Substitutions in a nanobody against a bacterial VapC toxin family PIN domain ribonuclease

The target is a VapC toxin family PIN domain ribonuclease from Bacteria, and the binder is a nanobody, numbered sequentially along its chain.

Target sequence: MAVIQKFKNMEVGQIAISSISVSELQHGVSKSKYREQNSKRLEEFLTPFQILPYDEQASQFYGGIRSQIENQGDIIGPLDLLIAAHALSRNLTLFTNNEKEFKRVPTLRIENWAN
Starting nanobody, the first reference: QVQLVESGGGLVQAGGSLRLSCAASGSLPVIFIMGWYRQAPGKQREVVATSEFLGDTYYADSVKGRFTISRDNDKNTVDLQMNNLKPEDTADYYCRAYVIDRSSRGYDYWGQGTQVTVSS

The predicted pose of the binder on its target:
Amino acid sequence: MAVIQKFKNMEVGQIAISSISVSELQHGVSKSKYREQNSKRLEEFLTPFQILPYDEQASQFYGGIRSQIENQGDIIGPLDLLIAAHALSRNLTLFTNNEKEFKRVPTLRIENWAN
Amino acid sequence: QVQLVESGGGLVQAGGSLRLSCAASGSLPVIFIMGWYRQAPGKQREVVATSEFLGDTYYADSVKGRFTISRDNDKNTVDLQMNNLKPEDTADYYCRAYVIDRSSRGYDYWGQGTQVTVSS
């Protein structure tokens, strides 16, 4: 299964997931040998999350962040960059076990769910 | 509510192996994260290894290559296979479950701990 990132609203403690991450999870299900079983497992997994659509505002943040990262000479995975932009556009904290990747994104707040 | 029962701790010589097991019971929605943490005397609790429901794993640098976490979502168990143990691995080991409720809020549950002692 693909590694996916989550968003956290620190004021109310709610956890959300980007529609981009859901798309990656759906791709994982479609390519798997156990599609029906994995589809059910994905439905169970998604049930407690709010799913947030990636929208035009997220796209504007993506452009700015990508430019900044390129000027730093850094590289972040394309999907991770979309996710980071989405979190910033919604003023949400990224809830991830991969601080190393995401700390390169300027101004992104990060909480490590492993800690 | 989730209840966590740990097992498998004990005394082992350096270079040896132990397997820790944790079973979650009670009203069991999807448990988002299950994992193992440890606390040595005089130190703060630290992450050892975690497993997310869809299979993502995390390992502390100090245990990579030596410890393996495995999770069974049908049984709601998480195991930690500890190989090539070192005296520095001596600690109380705790099981954690992080559950997200119907309101999308996260809650932590912790086990009582199991002692691992690695003698030289």

Every structure and every binding outcome below is computed, not measured at the bench.

Trial 1. The substitution is R96E, in CDR3 of the binder. In the reference, the Arg96 side chain hydrogen-bonds to the backbone of the target's Trp113. When R96E is introduced into the reference, predicted binding to the target declines sharply. The model settles on no dependable placement for Glu96, so its contacts cannot be read. A likely reason is that reversing the charge removes the side chain that made this hydrogen bond. The reference stays as it was.

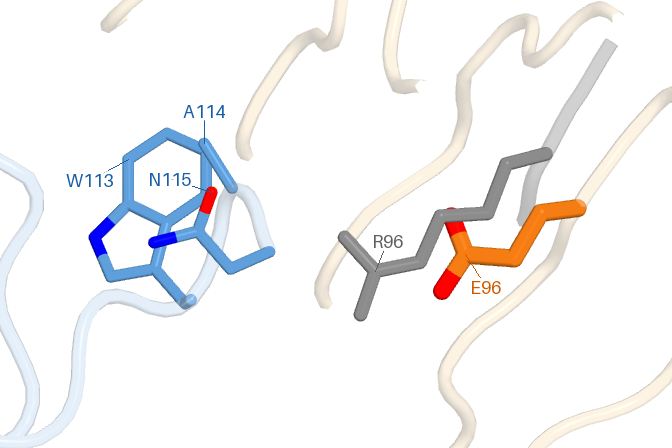
Close-up of R96E near target residues Trp113, Ala114 and Asn115, with the old side chain gray, the new one orange and the target blue. The close-ups each come from a single predicted structure, whose polar contacts are dashed; the discussion ignores those that don't recur across predictions.

Trial 2. The substitution is Y58F, in CDR2, where Tyr58 packs against the target's Ala114. Y58F in the binder is predicted to leave binding to the target about as it is. Phe58 keeps the packing on Ala114. The two side chains differ only by a hydroxyl, and the ring they share probably does the work here. Y58F is not carried forward.

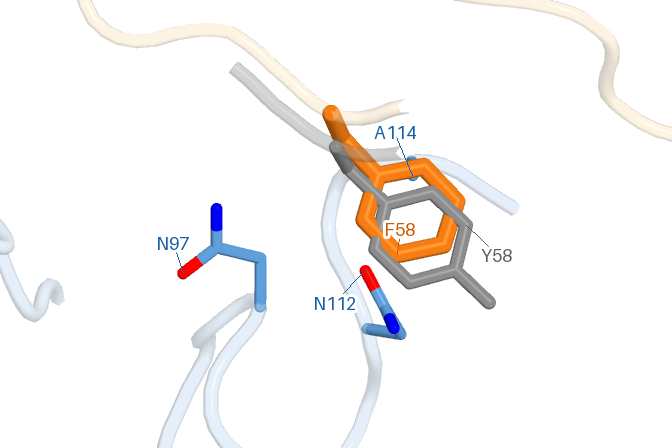
Close-up of Y58F near target residues Asn97, Asn112 and Ala114.

Trial 3. The substitutions are V30L + F53Y + R102I, in CDR1, CDR2 and CDR3. Val30 only grazes the target's Glu44, Phe53 packs on Arg41 and Phe45, and Arg102 has no lasting contact. The sequence containing all three is predicted to bind the target more tightly. Leu30 now packs on Phe45, Pro48 and Phe49, Tyr53 keeps Phe45 but not Arg41, and Ile102 comes lightly near Thr47. Elsewhere, binder Asp56 gains packing on Trp113, while Phe32 loses Phe45. The longer, greasy Leu30 plausibly suits that hydrophobic patch, though the trial cannot separate the three. All three join the reference.

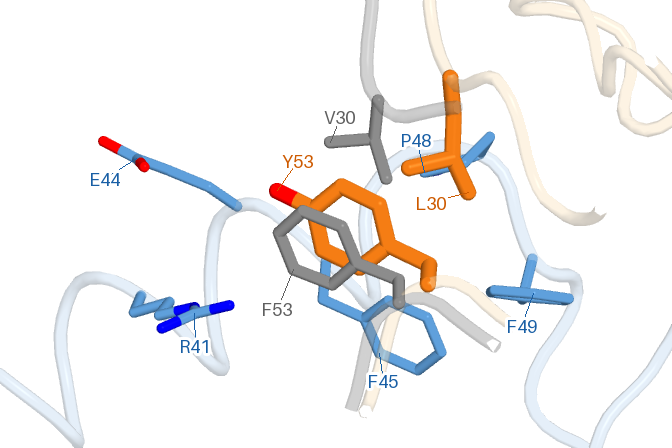
Close-up of V30L and F53Y near target residues Arg41, Glu44, Phe45, Pro48 and Phe49.

Trial 4. The substitutions are I33S + I100L + I102S. Ile33, in CDR1, packs on the target's Trp113; Ile100, in CDR3, packs on Ile15, Pro48 and Phe49; Ile102 lightly touches Thr47. In this variant, the interaction with the target is predicted to be weakened. Ser33 and Leu100 keep their partners, Ser102 loses its slight contact, and Ser104 no longer packs on Gln14. Two serines offer less greasy surface than two isoleucines, which may contribute, but the share of each change is unknown. The reference is unchanged.

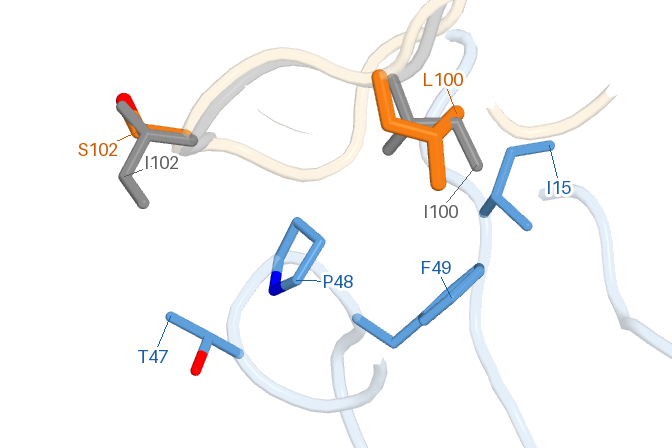
Close-up of I100L and I102S near target residues Ile15, Thr47, Pro48 and Phe49.

Trial 5. The substitutions are L30G + L54D + S104G. Leu30 packs on the target's Phe45, Pro48 and Phe49, and Leu54, in CDR2, packs on Phe45. Ser104, in CDR3, packs on Gln14, pairs backbone to backbone with Ile15, and uses its side chain to hydrogen-bond to the backbone of Pro48. When the three are introduced into the reference, predicted binding declines by a wide margin. The model gives no reliable pose for the new residues. Two greasy side chains are gone, one replaced by a charge, and this probably suits a hydrophobic patch poorly. None of the three is kept.

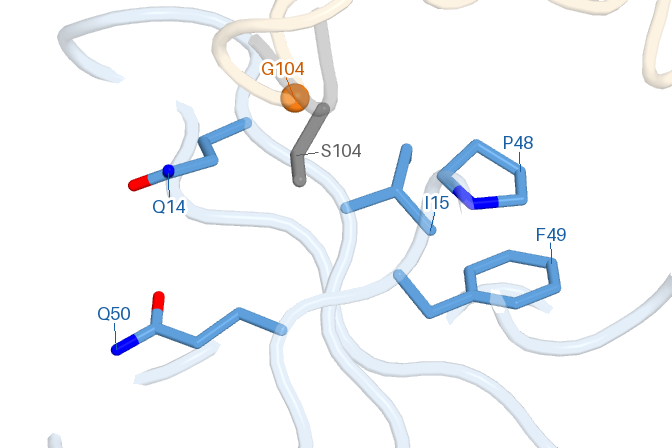
Close-up of S104G near target residues Gln14, Ile15, Pro48, Phe49 and Gln50.

Trial 6. The substitution is R96K. In the current reference, the Arg96 side chain hydrogen-bonds to the backbone of the target's Trp113 and Asn115. R96K in the binder is predicted to weaken binding to the target. Lys96 comes only lightly near Asn115 and makes neither hydrogen bond. Binder Ile33 gains packing on Phe95, while Thr50 loses Ala114. Since lysine is also positively charged, charge alone seems not to replace what arginine does here. Arg96 remains.

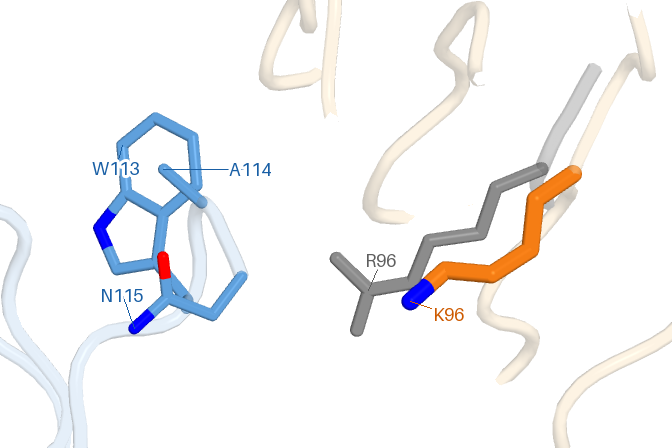
Close-up of R96K near target residues Trp113, Ala114 and Asn115.

Trial 7. The substitutions are R96G + I102R, both in CDR3. Arg96 holds the same two backbone hydrogen bonds, to Trp113 and Asn115, and Ile102 lightly touches Thr47. The sequence containing both is predicted to bind the target more loosely. Neither new residue has a lasting contact. Binder Phe32 regains packing on Phe45, and the backbone of Tyr53 hydrogen-bonds to Arg41, but these gains do not appear to compensate. Glycine has no side chain to make the lost bonds, a plausible cause, though I102R may share in it. Neither is carried forward.

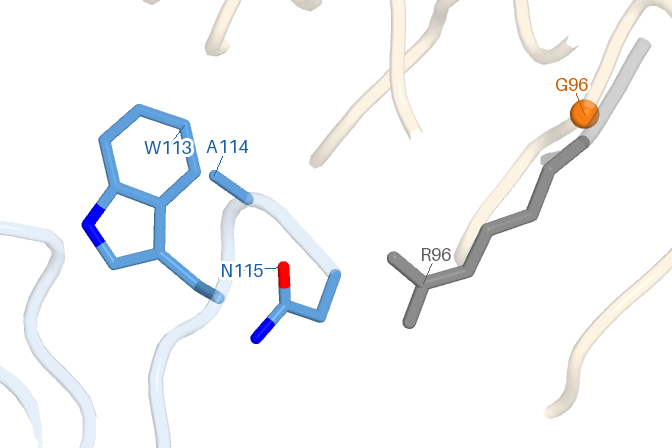
Close-up of R96G near target residues Trp113, Ala114 and Asn115.

Trial 8. The substitutions are Y53G + L54I, neighbors in CDR2 that both pack on the target's Phe45. In this variant, the interaction with the target is predicted to be greatly weakened. The new residues have no trustworthy placement. Glycine removes an aromatic ring from beside Phe45, while isoleucine keeps leucine's size but changes its shape. Either could matter, and the trial does not say which. The reference keeps Tyr53 and Leu54.

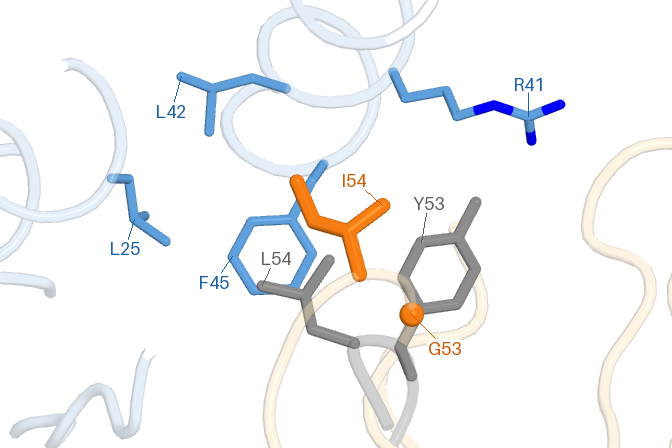
Close-up of Y53G and L54I near target residues Leu25, Arg41, Leu42 and Phe45.

Trial 9. The substitutions are E52W + Y58F + R105F. Glu52, in CDR2, forms a salt bridge with the target's Lys6 and packs on Trp113; Tyr58 packs on Ala114; the Arg105 side chain, in CDR3, hydrogen-bonds to the backbone of Val12. When these are introduced into the reference, predicted binding drops heavily. No firm pose results. Y58F alone changed little in trial 2, so suspicion falls on the other two: tryptophan cannot form a salt bridge with Lys6, and phenylalanine cannot replace arginine's hydrogen bond. They remain unseparated, and none is kept.

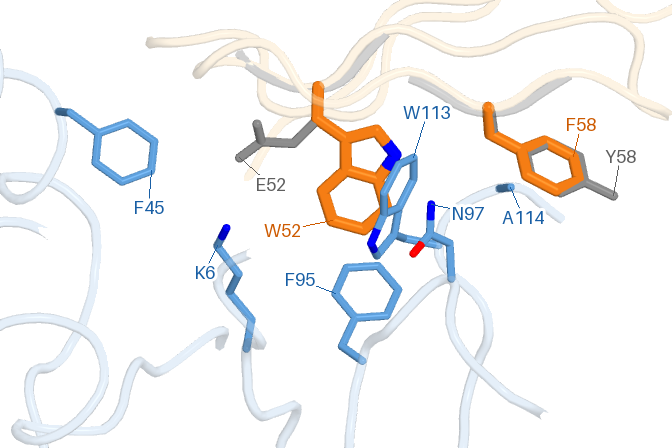
Close-up of E52W and Y58F, with the variant laid onto the earlier design's pose, near target residues Lys6, Phe45, Phe95, Asn97, Trp113 and Ala114.

Trial 10. The substitution is T50S, in CDR2, where Thr50 packs on the target's Ala114. T50S in the binder is predicted to strengthen binding to the target. Ser50 still packs on Ala114, and binder Ile33 gains packing on Phe95. Serine is one methyl group smaller, which may let the neighborhood settle more closely. T50S joins the reference.

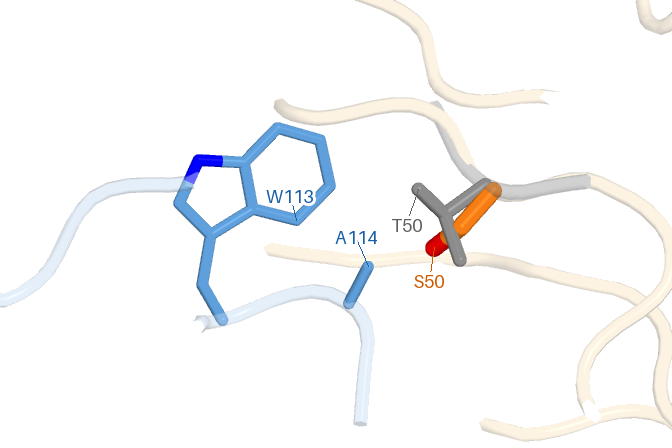
Close-up of T50S near target residues Trp113 and Ala114.

Trial 11. The substitutions are D56E + S104R + R105A. Asp56, in CDR2, packs on the target's Val3 and Trp113 and hydrogen-bonds to Asn97. Ser104 has the contacts described in trial 5, and the Arg105 side chain hydrogen-bonds to the backbone of Val12. The sequence containing all three is predicted to bind the target more loosely. Glu56 keeps every contact of Asp56. Arg104 packs more widely, on Gln14, Pro48, Phe49 and Gln50, but loses the hydrogen bond to Pro48. Ala105 only skims Val12, Gly13 and Gln14. Lost hydrogen bonds may outweigh the added packing, though no single change can be blamed. The reference stands.

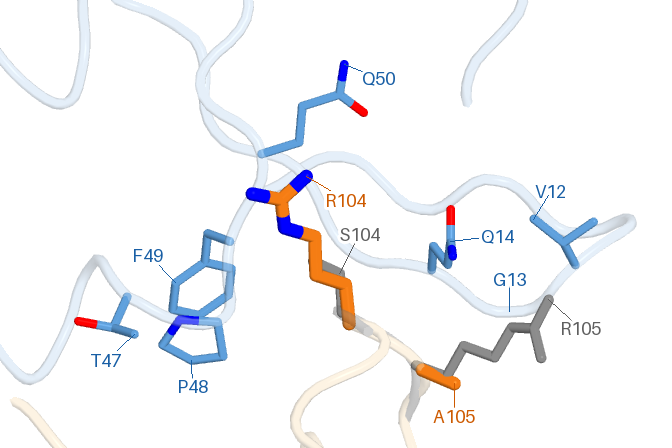
Close-up of S104R and R105A near target residues Val12, Gly13, Gln14, Thr47, Pro48, Phe49 and Gln50.

Trial 12. The substitutions are S51D + Y53T, in CDR2. Ser51 sits at the edge of contact with the target's Trp113, and Tyr53 packs on Phe45. In this variant, the interaction with the target is predicted to be severely weakened. The model finds no clear pose. Threonine lacks the aromatic ring that faced Phe45, and aspartate adds a charge beside it in sequence; either may contribute. Both are dropped.

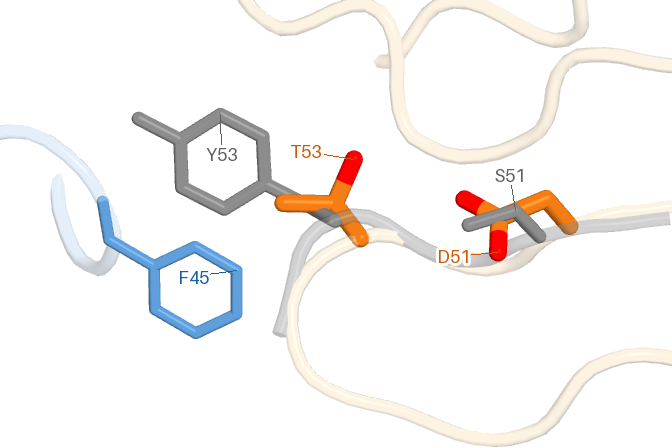
Close-up of S51D and Y53T near target residue Phe45.

Trial 13. The substitutions are F32L + R105A. Phe32, in CDR1, packs on the target's Lys6, Phe49 and Phe95, and the Arg105 side chain hydrogen-bonds to the backbone of Val12. When both are introduced into the reference, predicted binding to the target improves. Yet Leu32 makes only light contact with the same three residues, and Ala105 only skims Gly13 and Gln14. The contacts therefore do not explain the gain, and neither substitution can claim it. Both join the reference.

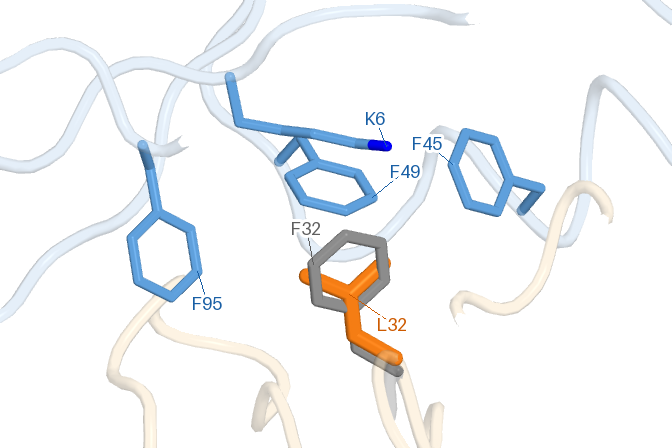
Close-up of F32L near target residues Lys6, Phe45, Phe49 and Phe95.

Trial 14. The substitutions are L54Y + Y58R, in CDR2. Leu54 now packs on the target's Ile4 and Phe45, and Tyr58 on Trp113 and Ala114. Together they are predicted to weaken binding to the target drastically. No convincing pose emerges. Tyrosine is much bulkier than leucine, and arginine puts a charge where an aromatic ring packed; both are plausible causes. The reference is unchanged.

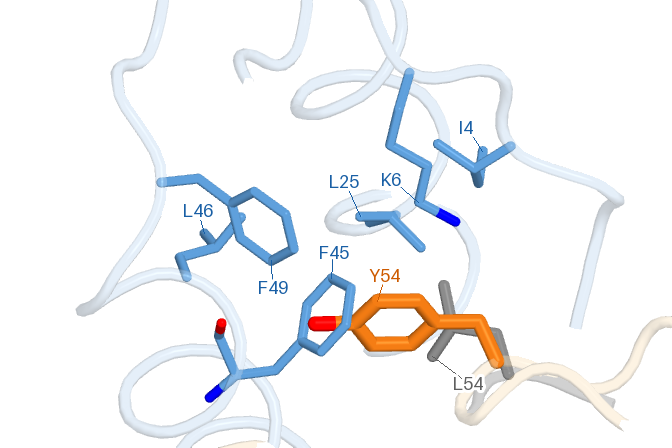
Close-up of L54Y, with the variant laid onto the earlier design's pose, near target residues Ile4, Lys6, Leu25, Phe45, Leu46 and Phe49.

Trial 15. The substitution is I33L, in CDR1, where Ile33 packs on the target's Phe95 and Trp113. The sequence containing I33L is predicted to bind the target far more loosely. Leu33 keeps Trp113 but loses Phe95, and binder Ser50 loses its packing on Ala114. Leucine and isoleucine are equally greasy and equal in size, so the difference probably lies in shape. Ile33 stays.

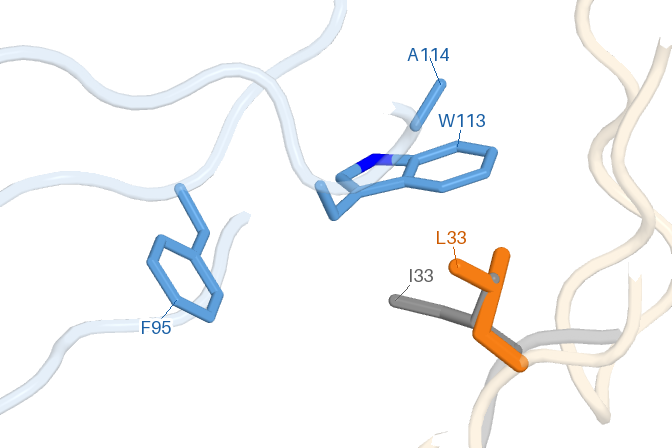
Close-up of I33L near target residues Phe95, Trp113 and Ala114.

Trial 16. The substitutions are L54A + I100G + I102V. Leu54 packs on the target's Ile4 and Phe45, Ile100 on Ile15, Pro48 and Phe49, and Ile102 brushes Pro48. In this variant, the interaction with the target is predicted to be very much weakened. The pose is too uncertain to read. All three side chains shrink, so lost hydrophobic contact is the likely theme, without showing which loss matters most. None is kept.

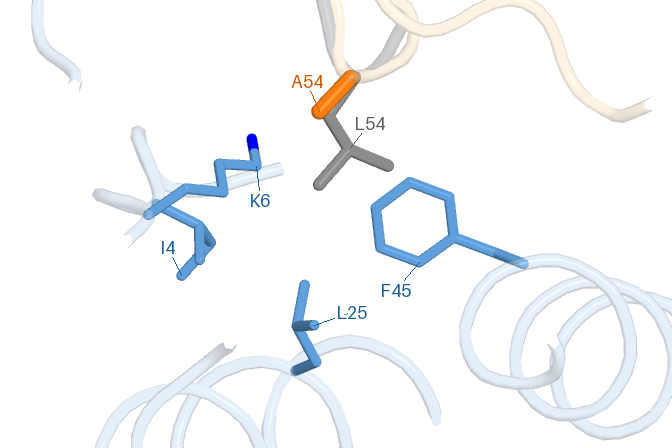
Close-up of L54A, with the variant laid onto the earlier design's pose, near target residues Ile4, Lys6, Leu25 and Phe45.

Trial 17. The substitutions are S50T + L54G. Ser50 packs on the target's Ala114, and Leu54 on Ile4 and Phe45. When both are introduced into the reference, predicted binding falls steeply. Again the model offers no dependable pose. S50T merely restores the starting residue, so the loss of leucine's whole side chain is the likelier main cause, though the pair is not separated. The reference keeps Ser50 and Leu54.

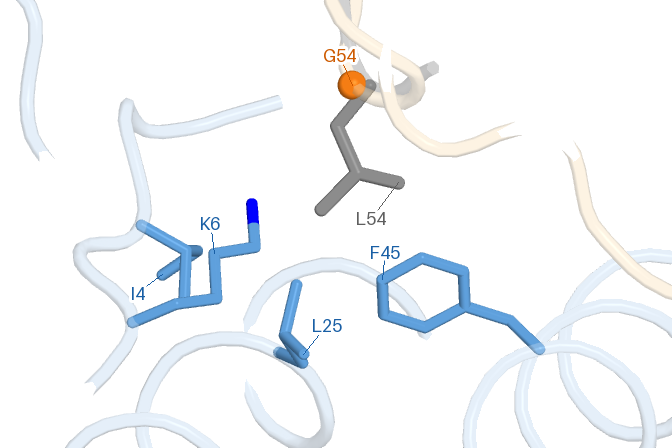
Close-up of L54G, with the variant laid onto the earlier design's pose, near target residues Ile4, Lys6, Leu25 and Phe45.

Trial 18. The substitutions are L30F + E52P + D56F. Leu30 packs on the target's Phe45, Pro48 and Phe49; Glu52 has its salt bridge with Lys6 and packs on Trp113; Asp56 packs on Val3 and Trp113 and hydrogen-bonds to Asn97. Together they are predicted to weaken binding to the target profoundly. No stable pose is found. Two acidic side chains disappear, and with them, presumably, the salt bridge and the hydrogen bond. L30F cannot be judged separately. All three are discarded.

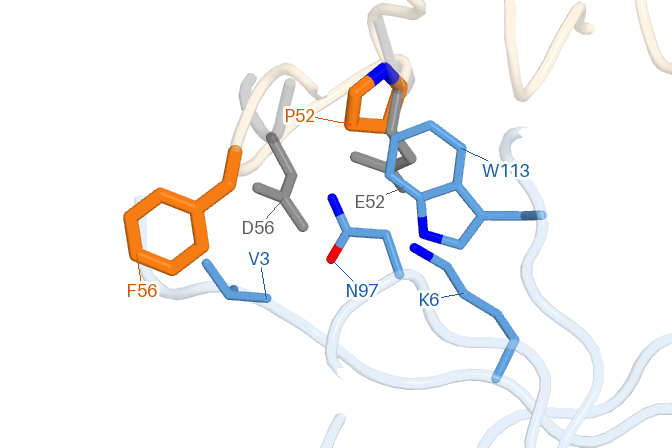
Close-up of E52P and D56F, with the variant laid onto the earlier design's pose, near target residues Val3, Lys6, Asn97 and Trp113.

Trial 19. The substitution is L54V, in CDR2, where Leu54 packs on the target's Ile4 and Phe45. The sequence containing L54V is predicted to bind the target far more loosely. The placement of Val54 is not reliable. Valine is also greasy but one carbon shorter, so it probably fills the space beside Ile4 and Phe45 less well. Leu54 remains.

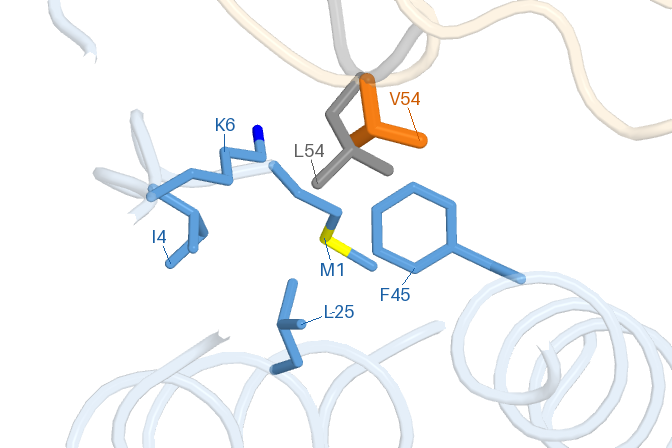
Close-up of L54V, with the variant laid onto the earlier design's pose, near target residues Met1, Ile4, Lys6, Leu25 and Phe45.

The best design overall is the reference left by trial 13. It carries V30L, F32L, T50S, F53Y, R102I and R105A, and its predicted binding is far better than that of the starting nanobody.

Final nanobody: QVQLVESGGGLVQAGGSLRLSCAASGSLPLILIMGWYRQAPGKQREVVASSEYLGDTYYADSVKGRFTISRDNDKNTVDLQMNNLKPEDTADYYCRAYVIDISSAGYDYWGQGTQVTVSS

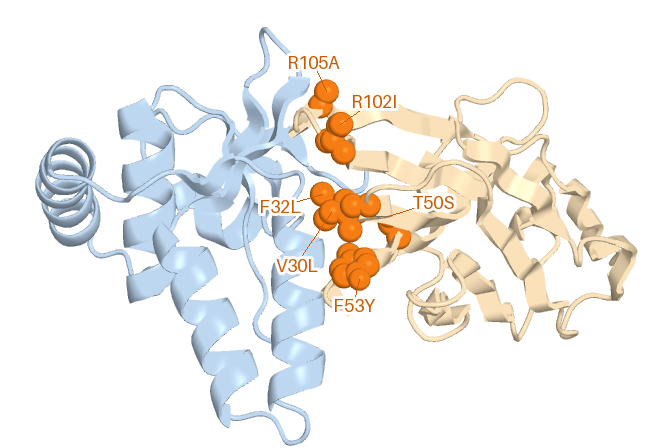
The whole final complex, with the target pale blue, the binder pale orange and the side chains that differ from the start shown as orange spheres.

What this target wants from a binder, as far as the predictions go, is a snug greasy surface framed by a few exact polar contacts. The predictions favor leucine at position 54, against the target's Ile4 and Phe45. Even valine alone costs a great deal there, and every other replacement tried was in a variant that fared far worse, though always with other changes. Position 33 favors isoleucine, which reaches both Phe95 and Trp113; leucine alone does badly. Position 50 favors the small serine over threonine.

Leucine at 30, tyrosine at 53 and isoleucine at 100 also cover the hydrophobic patch around Phe45, Pro48 and Phe49. Glycine at any of them appears only in losing combinations, so the advice to keep them is reasonable but less certain.

Among polar positions, arginine at 96 is the best supported: glutamate and lysine each do worse alone, so a positive charge is not enough. Glu52, facing Lys6, and Asp56, facing Asn97, look worth keeping, as does Ser104 beside Ile15 and Pro48, but their replacements were never tested alone. Position 58 tolerates phenylalanine, which suggests that the ring matters more than the hydroxyl. Positions 32 and 105 remain open: F32L and R105A help as a pair for no visible reason, and R105A also appears in a weaker combination.

The predictions advise against shrinking or charging the greasy contacts, and against trading the polar ones for side chains that cannot replace their bonds.